# Mutating a minibinder against Cys-tRNA(Pro)/Cys-tRNA(Cys) deacylase

Our target is Cys-tRNA(Pro)/Cys-tRNA(Cys) deacylase from Chloroflexota.

Target sequence: MPPSKPPAVRLLEARKVPHRLIRFDPAIRSAVDVAREAGVEPARVLKTLVLEPEPPQRKPVLLMVPATIEVDLKQLAAVLGLKRLRMARHADAERMTGLEVGGISALALAGKGFPALVDAAALRHATVFVSAGVRGADIELAPADLVAVTGARAVDLRPGTSAE

Starting binder: MNEKLKEFLKALKEFRKIAKEIEDEEMRNIVIGIINFYIRALEEEKGKDDELMKNILKNIKSLLKYLKKVDKKIYKKLKKIFKKLEKILQ

In silico complex, binder last:
């Protein structure tokens, strides 16, 4: 139904990017819980972190990582040549992106000047899930399409505990 | 399987070499970054996972779609290598 079309879906349709919209209870806020509800491998569901670099930049950095990963921000800052990165507080993340926490989406923000990063491990999959820009909706799409649409730089973050 | 993996990796390294010629810096960086990751991931798994090679093909096909719009000359060269990759997995 057009009135409930999430922002990211409008973008993907306009660019003719293959994708599938899934909907779930909007009260579900964690990517791990989305994976459980959708019956998909948690490593395929990406959360989007809003990071504030030092020295300050006009836009925060969006980082897409698998739901199961805790990010070492010191390590990431060093990889990026930054003095420091810190997690934006929820209220600040919402103010800076115009999106609600739990629905923050690099797809919905594509073309709006936000630097984007993605954990390279996501590229191992045929498809991944990311927020559609609103709570209760995710988009399944190929990681290569995600990177091309968002302009995300793939960063080689060691998944914390992958043994194999 | 090891022979299939060796051929697939060789073709990916050829793909990377040609991708370095992409004129558009942003597209070049995207393609090279993704291919570098795939080569490393396959080398670490040592051929245990045909699923990864199949996923790589799907994602390279997607990348070629964007490259066609940005650099048709390099696209044509890379499409030939993509067809080699497909045949290796048949």
């Amino acid at each position: 139904m057009p009135p409930s079309k999430p922002p990211a879906v409008r973008l993907l349709e306009a660019r003719k990017v293959p994708h599938r919209l899934i909907r779930f209870d909007p009260a579900i806020r964690s990517a791990v819980d989305v994976a459980r509800e959708a019956g998909v491998e948690p490593a395929r569901v990406l959360k989007t972190l809003v990071l504030e670099p030092e020295p300050p930049q006009r836009k925060p950095v969006l980082l897409m990582v698998p739901a199961t990963i805790e990010v070492d921000l010191k390590q990431l800052a060093a990889v990026l040549g930054l003095k420091r990165l810190r997690m934006a507080r929820h209220a600040d993340a919402e103010r800076m992106t115009g999106l609600e926490v739990g629905g923050i989406s690099a797809l919905a923000l594509a073309g709006k000047g936000f630097p984007a990063l993605v954990d390279a491990a996501a590229l191992r999959h045929a498809t991944v899930f990311v927020s559609a820009g609103v709570r209760g909706a995710d988009i399944e799409l190929a990681p290569a399409d995600l990177v091309a649409v968002t302009g995300a730089r793939a960063v080689d973050l060691r998944p914390g505990t992958s043994a194999e | 399987m090891n022979e299939k993996l060796k051929e697939f990796l060789k073709a990916l390294k050829e793909f990377r070499k040609i991708a370095k010629e992409i004129e558009d810096e942003e597209m070049r960086n995207i393609v090279i970054g993704i291919i570098n990751f795939y080569i490393r991931a396959l080398e670490e798994e040592k051929g245990k996972d045909d699923e990864l090679m199949k996923n790589i093909l799907k994602n390279i096909k997607s990348l070629l779609k964007y490259l066609k719009k940005v650099d048709k000359k390099i696209y044509k060269k890379l499409k030939k290598i993509f067809k080699k990759l497909e045949k290796i997995l048949q």

Every structure and binding outcome here is a computed prediction, and none comes from an experiment.

## Mutant 1

Relative to the starting design, L to Y at position 63 is predicted to make a much poorer binder. Leucine, on binder helix 3, rests against target A144. Tyrosine also reaches target V147, but binder I30 loses that residue, and binder F37 loses target L123 and R124. The ring probably wedges helix 2 away, so leucine stays.

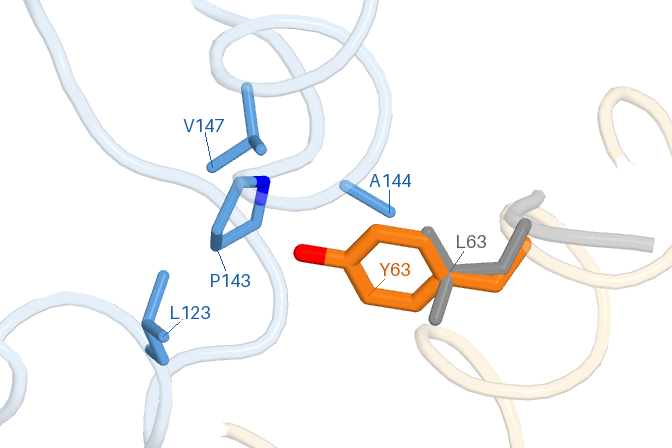
L to Y at position 63, old side chain gray and new orange, with target L123, P143, A144 and V147 in blue. In every panel, a dashed line is a polar contact in that particular model; the text follows the consensus of the predictions, so the two can differ.

## Mutant 2

With S to P at position 62, binding is expected to be essentially unaffected. Serine, on helix 3, only grazes the target. Proline settles against target D145, while binder R40 loses its salt bridge to target D156. These changes may cancel, and we keep serine.

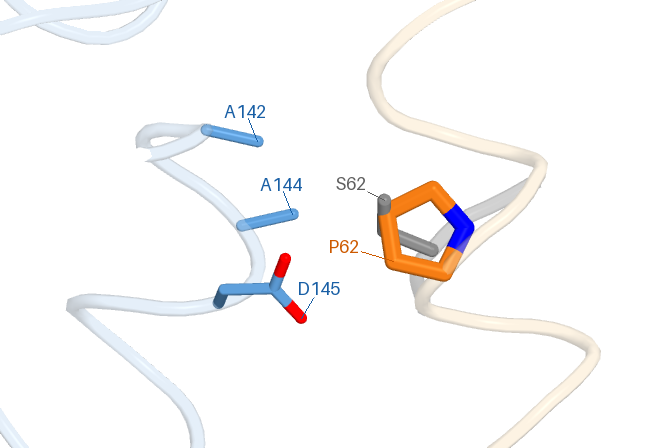
S to P at position 62, beside target A142, A144 and D145.

## Mutant 3

K to R at position 65 is predicted to enhance affinity. This helix 3 residue keeps its salt bridge to target D145 and adds packing against target P18, plausibly through arginine's longer reach. Binder I34 also gains target A144. This becomes our working design.

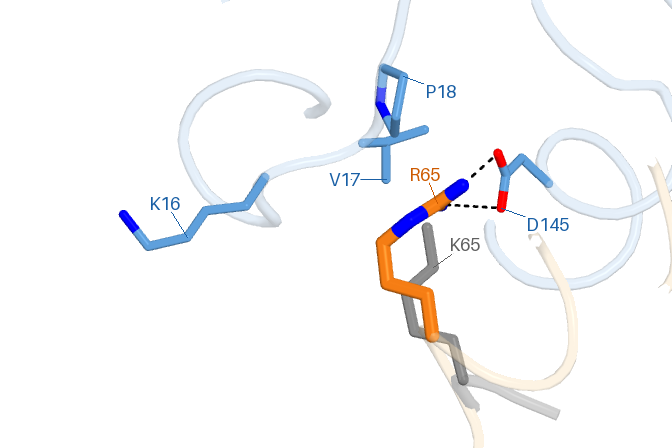
K to R at position 65, with target K16, V17, P18 and D145.

## Mutant 4

Following L to M at position 52, the design is predicted to bind more weakly. Both side chains lie against target R124 from helix 3, so the contacts don't explain the loss. We keep leucine.

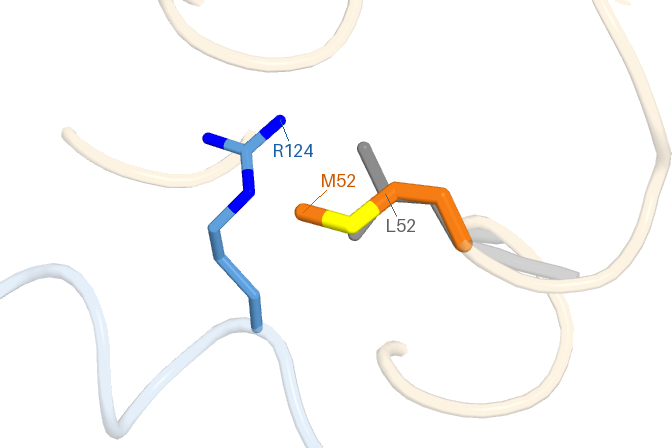
L to M at position 52, beside target R124.

## Mutant 5

Now we evaluate E to R at position 26, F to L at position 37 and S to A at position 62, and the predicted result is a tighter binder. On helix 2, glutamate only brushes target G151, whereas arginine hydrogen-bonds to the backbone of target A148. Leucine retains target A120 and L123 but gives up R124. Alanine loses the hydrogen bond that serine makes to target D145 in the working design. The new backbone bond may outweigh these losses, but we cannot apportion credit here. All three mutations carry forward.

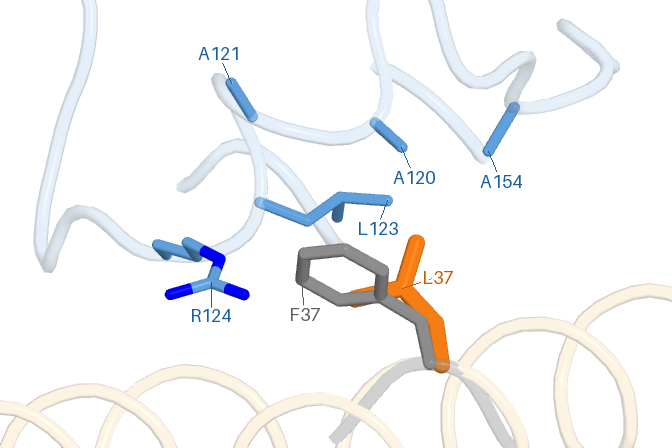
F to L at position 37, with target A120, L123 and R124.

## Mutant 6

Relative to the working design, K to E at position 58 gives a roughly equivalent binder in the model. Glutamate, on helix 3, leans on target A126, which lysine hardly reaches. Charge seems to matter little here, and lysine stays.

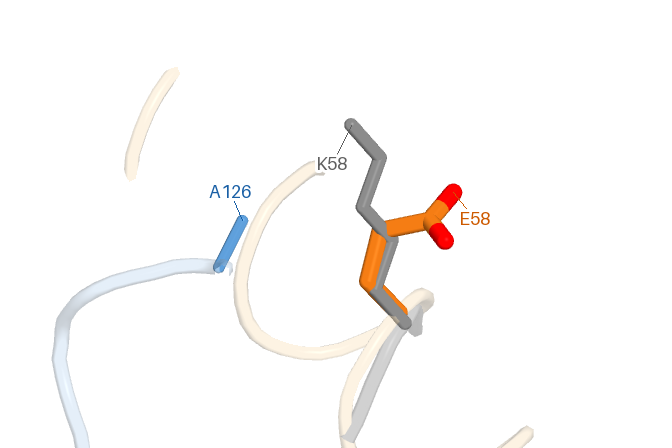
K to E at position 58, beside target A126.

## Mutant 7

With R to M at position 26, L to V at position 37 and R to H at position 65, binding is predicted to be disfavoured. Methionine loses the backbone bond to target A148. Histidine loses target P18 and D145, merely skimming K16, while valine preserves the contacts with target A120 and L123. Binder R40 also comes near the like-charged target R158. The lost arginine contacts are a plausible cause, and we keep none of these mutations.

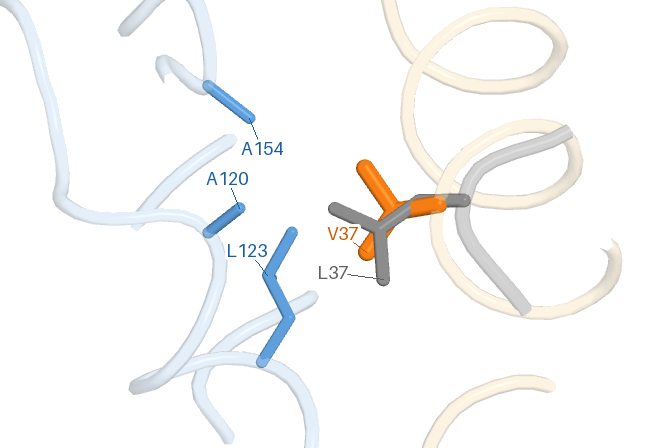
L to V at position 37, with target A120, L123 and A154.

## Mutant 8

A to P at position 41, E to D at position 45 and L to H at position 63 are together predicted to reduce affinity sharply. In the working design, A41 grazes target R124, E45 forms a salt bridge with it, and L63 rests on target A144. The mutant cannot be placed reliably, so its contacts are unknown. Proline may distort helix 2, aspartate may fall short, and histidine may suit a nonpolar spot poorly. We discard it.

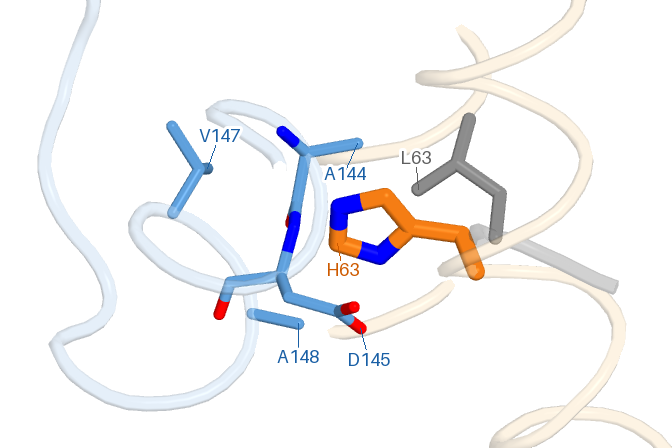
L to H at position 63, overlaid on the earlier pose, with target A144, D145, V147 and A148.

## Mutant 9

Following L to F at position 37, the design is expected to bind about as strongly as before. Phenylalanine keeps target A120 and L123 and regains R124, without clear benefit. This reversal suggests that mutant 5 owes its gain to position 26, position 62 or both. Leucine stays.

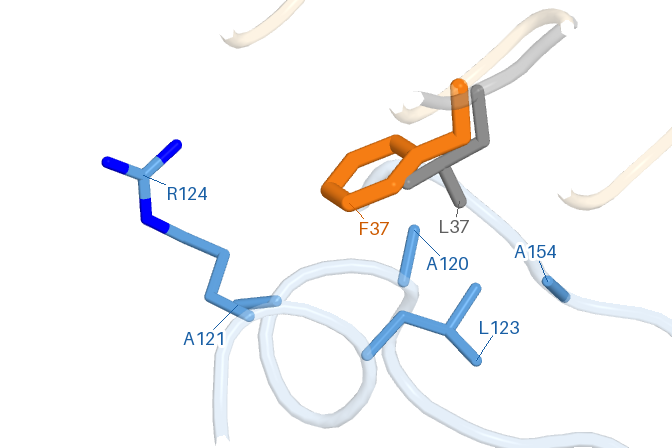
L to F at position 37, with target A120, L123 and R124.

## Mutant 10

Here we evaluate I to R at position 34, L to Q at position 37 and N to Q at position 59, and the prediction is a far looser binder, with no dependable placement. In the working design, I34 and L37 together cover target A120, L123, A144 and V147, while N59 hydrogen-bonds to the backbone of target H125 and A144. Polar groups probably suit that greasy patch badly, and glutamine may overshoot the backbone. We keep none of them.

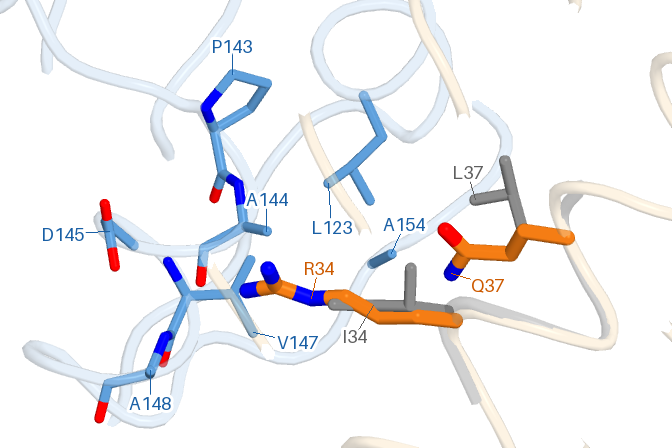
I to R at position 34 and L to Q at position 37, overlaid on the earlier pose, with target L123, A144 and V147.

## Mutant 11

Relative to the working design, I to W at position 30, L to H at position 37 and E to D at position 44 make a much poorer predicted binder. Tryptophan trades target V147 for A148. Histidine keeps leucine's packing and adds a hydrogen bond to the backbone of target A120, and aspartate preserves the salt bridge to target R158. However, binder R26 loses its backbone bond, and binder I34 loses target L123 and A144. Tryptophan's bulk may displace helix 2, though it isn't tested alone. The working design stands.

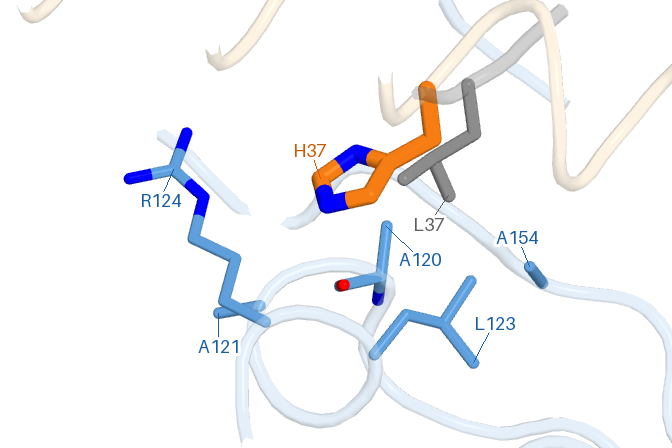
L to H at position 37, with target A120, L123 and R124.

## Mutant 12

With N to A at position 59, binding is predicted to be strongly disfavoured, and no trustworthy complex emerges. From helix 3, asparagine nestles against target P143 and A144 and bonds to the backbone of H125 and A144. A methyl group cannot make those bonds, which likely explains the loss. We keep asparagine.

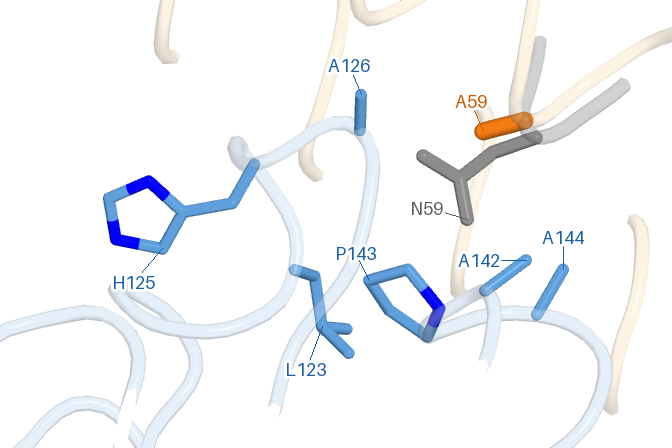
N to A at position 59, with target H125, P143 and A144.

## Mutant 13

N to T at position 59 is computed to reduce affinity greatly, again leaving the placement uncertain. Threonine can form hydrogen bonds, but its short, branched side chain probably cannot span target H125 and A144. Asparagine stays.

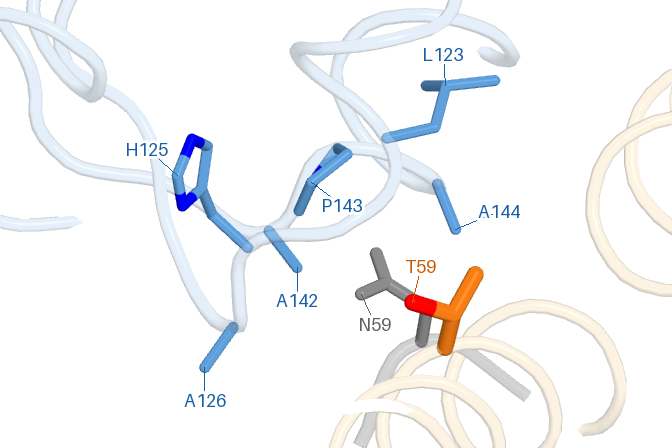
N to T at position 59, beside target H125, P143 and A144.

## Mutant 14

Following K to R at position 69, modelled binding is about as strong as before. Either side chain donates a hydrogen bond from helix 3 to the backbone of target R15, so arginine apparently adds nothing. We retain lysine.

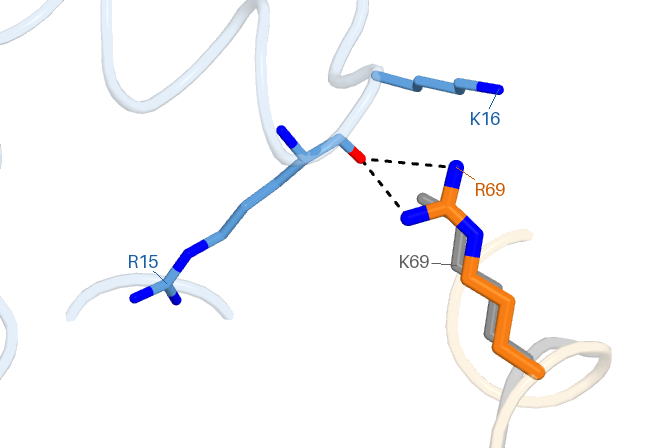
K to R at position 69, with target R15 and K16.

## Mutant 15

We turn to N to L at position 59, and the prediction is a far looser binder that cannot be positioned with confidence. Leucine is close to asparagine in size but lacks the amide that bonds to target H125 and A144. Filling the space seems insufficient, so asparagine remains.

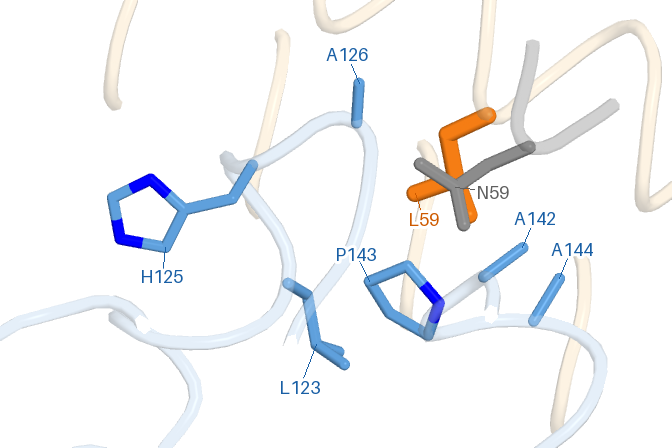
N to L at position 59, near target H125, P143 and A144.

## Mutant 16

Relative to the working design, R to E at position 26, A to S at position 41 and R to K at position 65 are predicted to make a much poorer binder. Serine gains a hydrogen bond to target R124, but glutamate loses the one to target A148. Lysine only brushes target P18 and, this time, forms no salt bridge with D145. Removing both arginines probably outweighs the new bond, and we set this mutant aside.

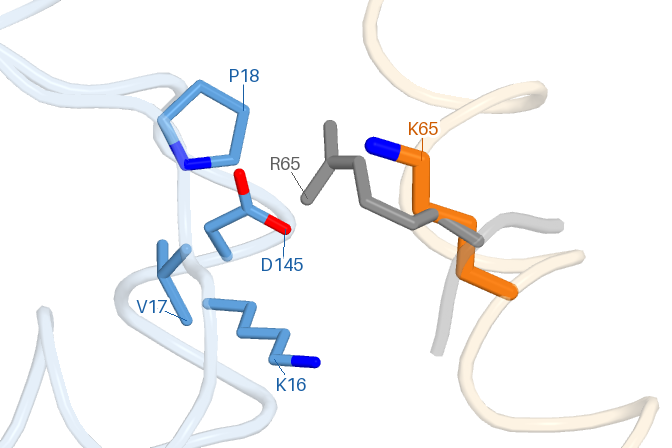
R to K at position 65, with target K16, V17, P18 and D145.

## Mutant 17

With Y to H at position 66, binding is predicted to be favoured. Both rings lie against target A148 from helix 3, and histidine adds a hydrogen bond to target D145. Tyrosine makes that bond in the starting design but not in the working design, so the smaller ring may place its donor better. We adopt histidine.

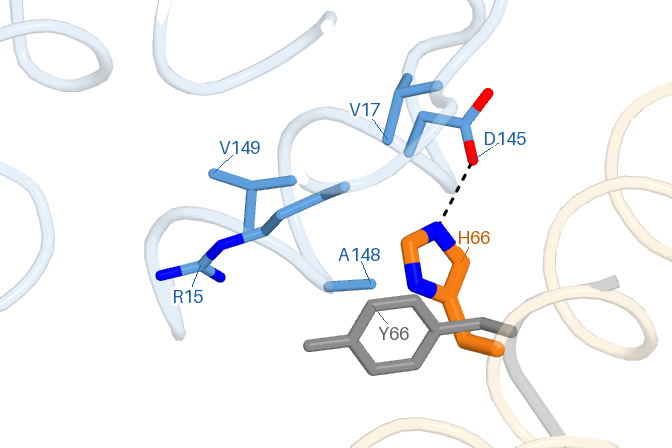
Y to H at position 66, with target R15, V17, D145, A148 and V149.

## What this target wants

Our best design is mutant 17, which carries the new residues R26, L37, A62, R65 and H66. It is predicted to bind far better than the start, with a confidently modelled interface.

Final binder: MNEKLKEFLKALKEFRKIAKEIEDERMRNIVIGIINLYIRALEEEKGKDDELMKNILKNIKALLRHLKKVDKKIYKKLKKIFKKLEKILQ

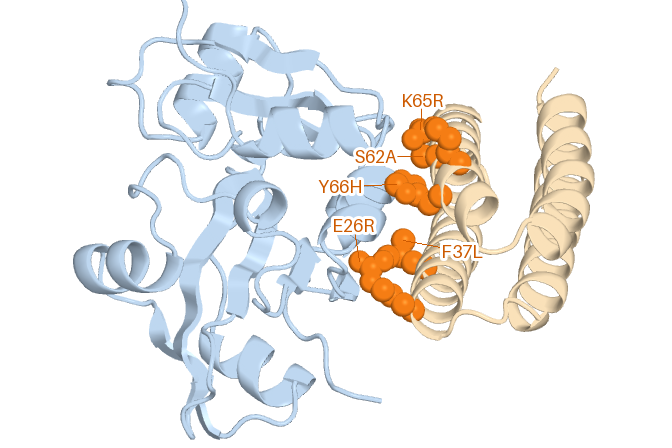
The final complex, target pale blue and binder pale orange, with side chains that differ from the start as orange spheres.

The predictions favour a nonpolar centre, with binder I30, I34, L37 and L63 covering target A120, L123, A144 and V147. Position 37 takes phenylalanine about equally well. Beside this patch, they strongly favour asparagine at 59, bonded to the target backbone, and they prefer leucine to methionine at 52. Binder Y38 and N55 also bond to the backbone, though neither is varied.

Around that centre, they favour arginine at 65 and histidine at 66, both engaging target D145, and probably arginine at 26 for the backbone of target A148. Binder E44 and E45 pair with target R158 and R124, although their value is never isolated. Positions 58, 62 and 69 tolerate the mutations tried.

To follow the predictions, avoid replacing N59, putting a bulky ring at 63 or removing both arginines at 26 and 65. On the weaker evidence of combined mutations, also avoid extra bulk at 30, polar residues at 34 and 37, and proline at 41.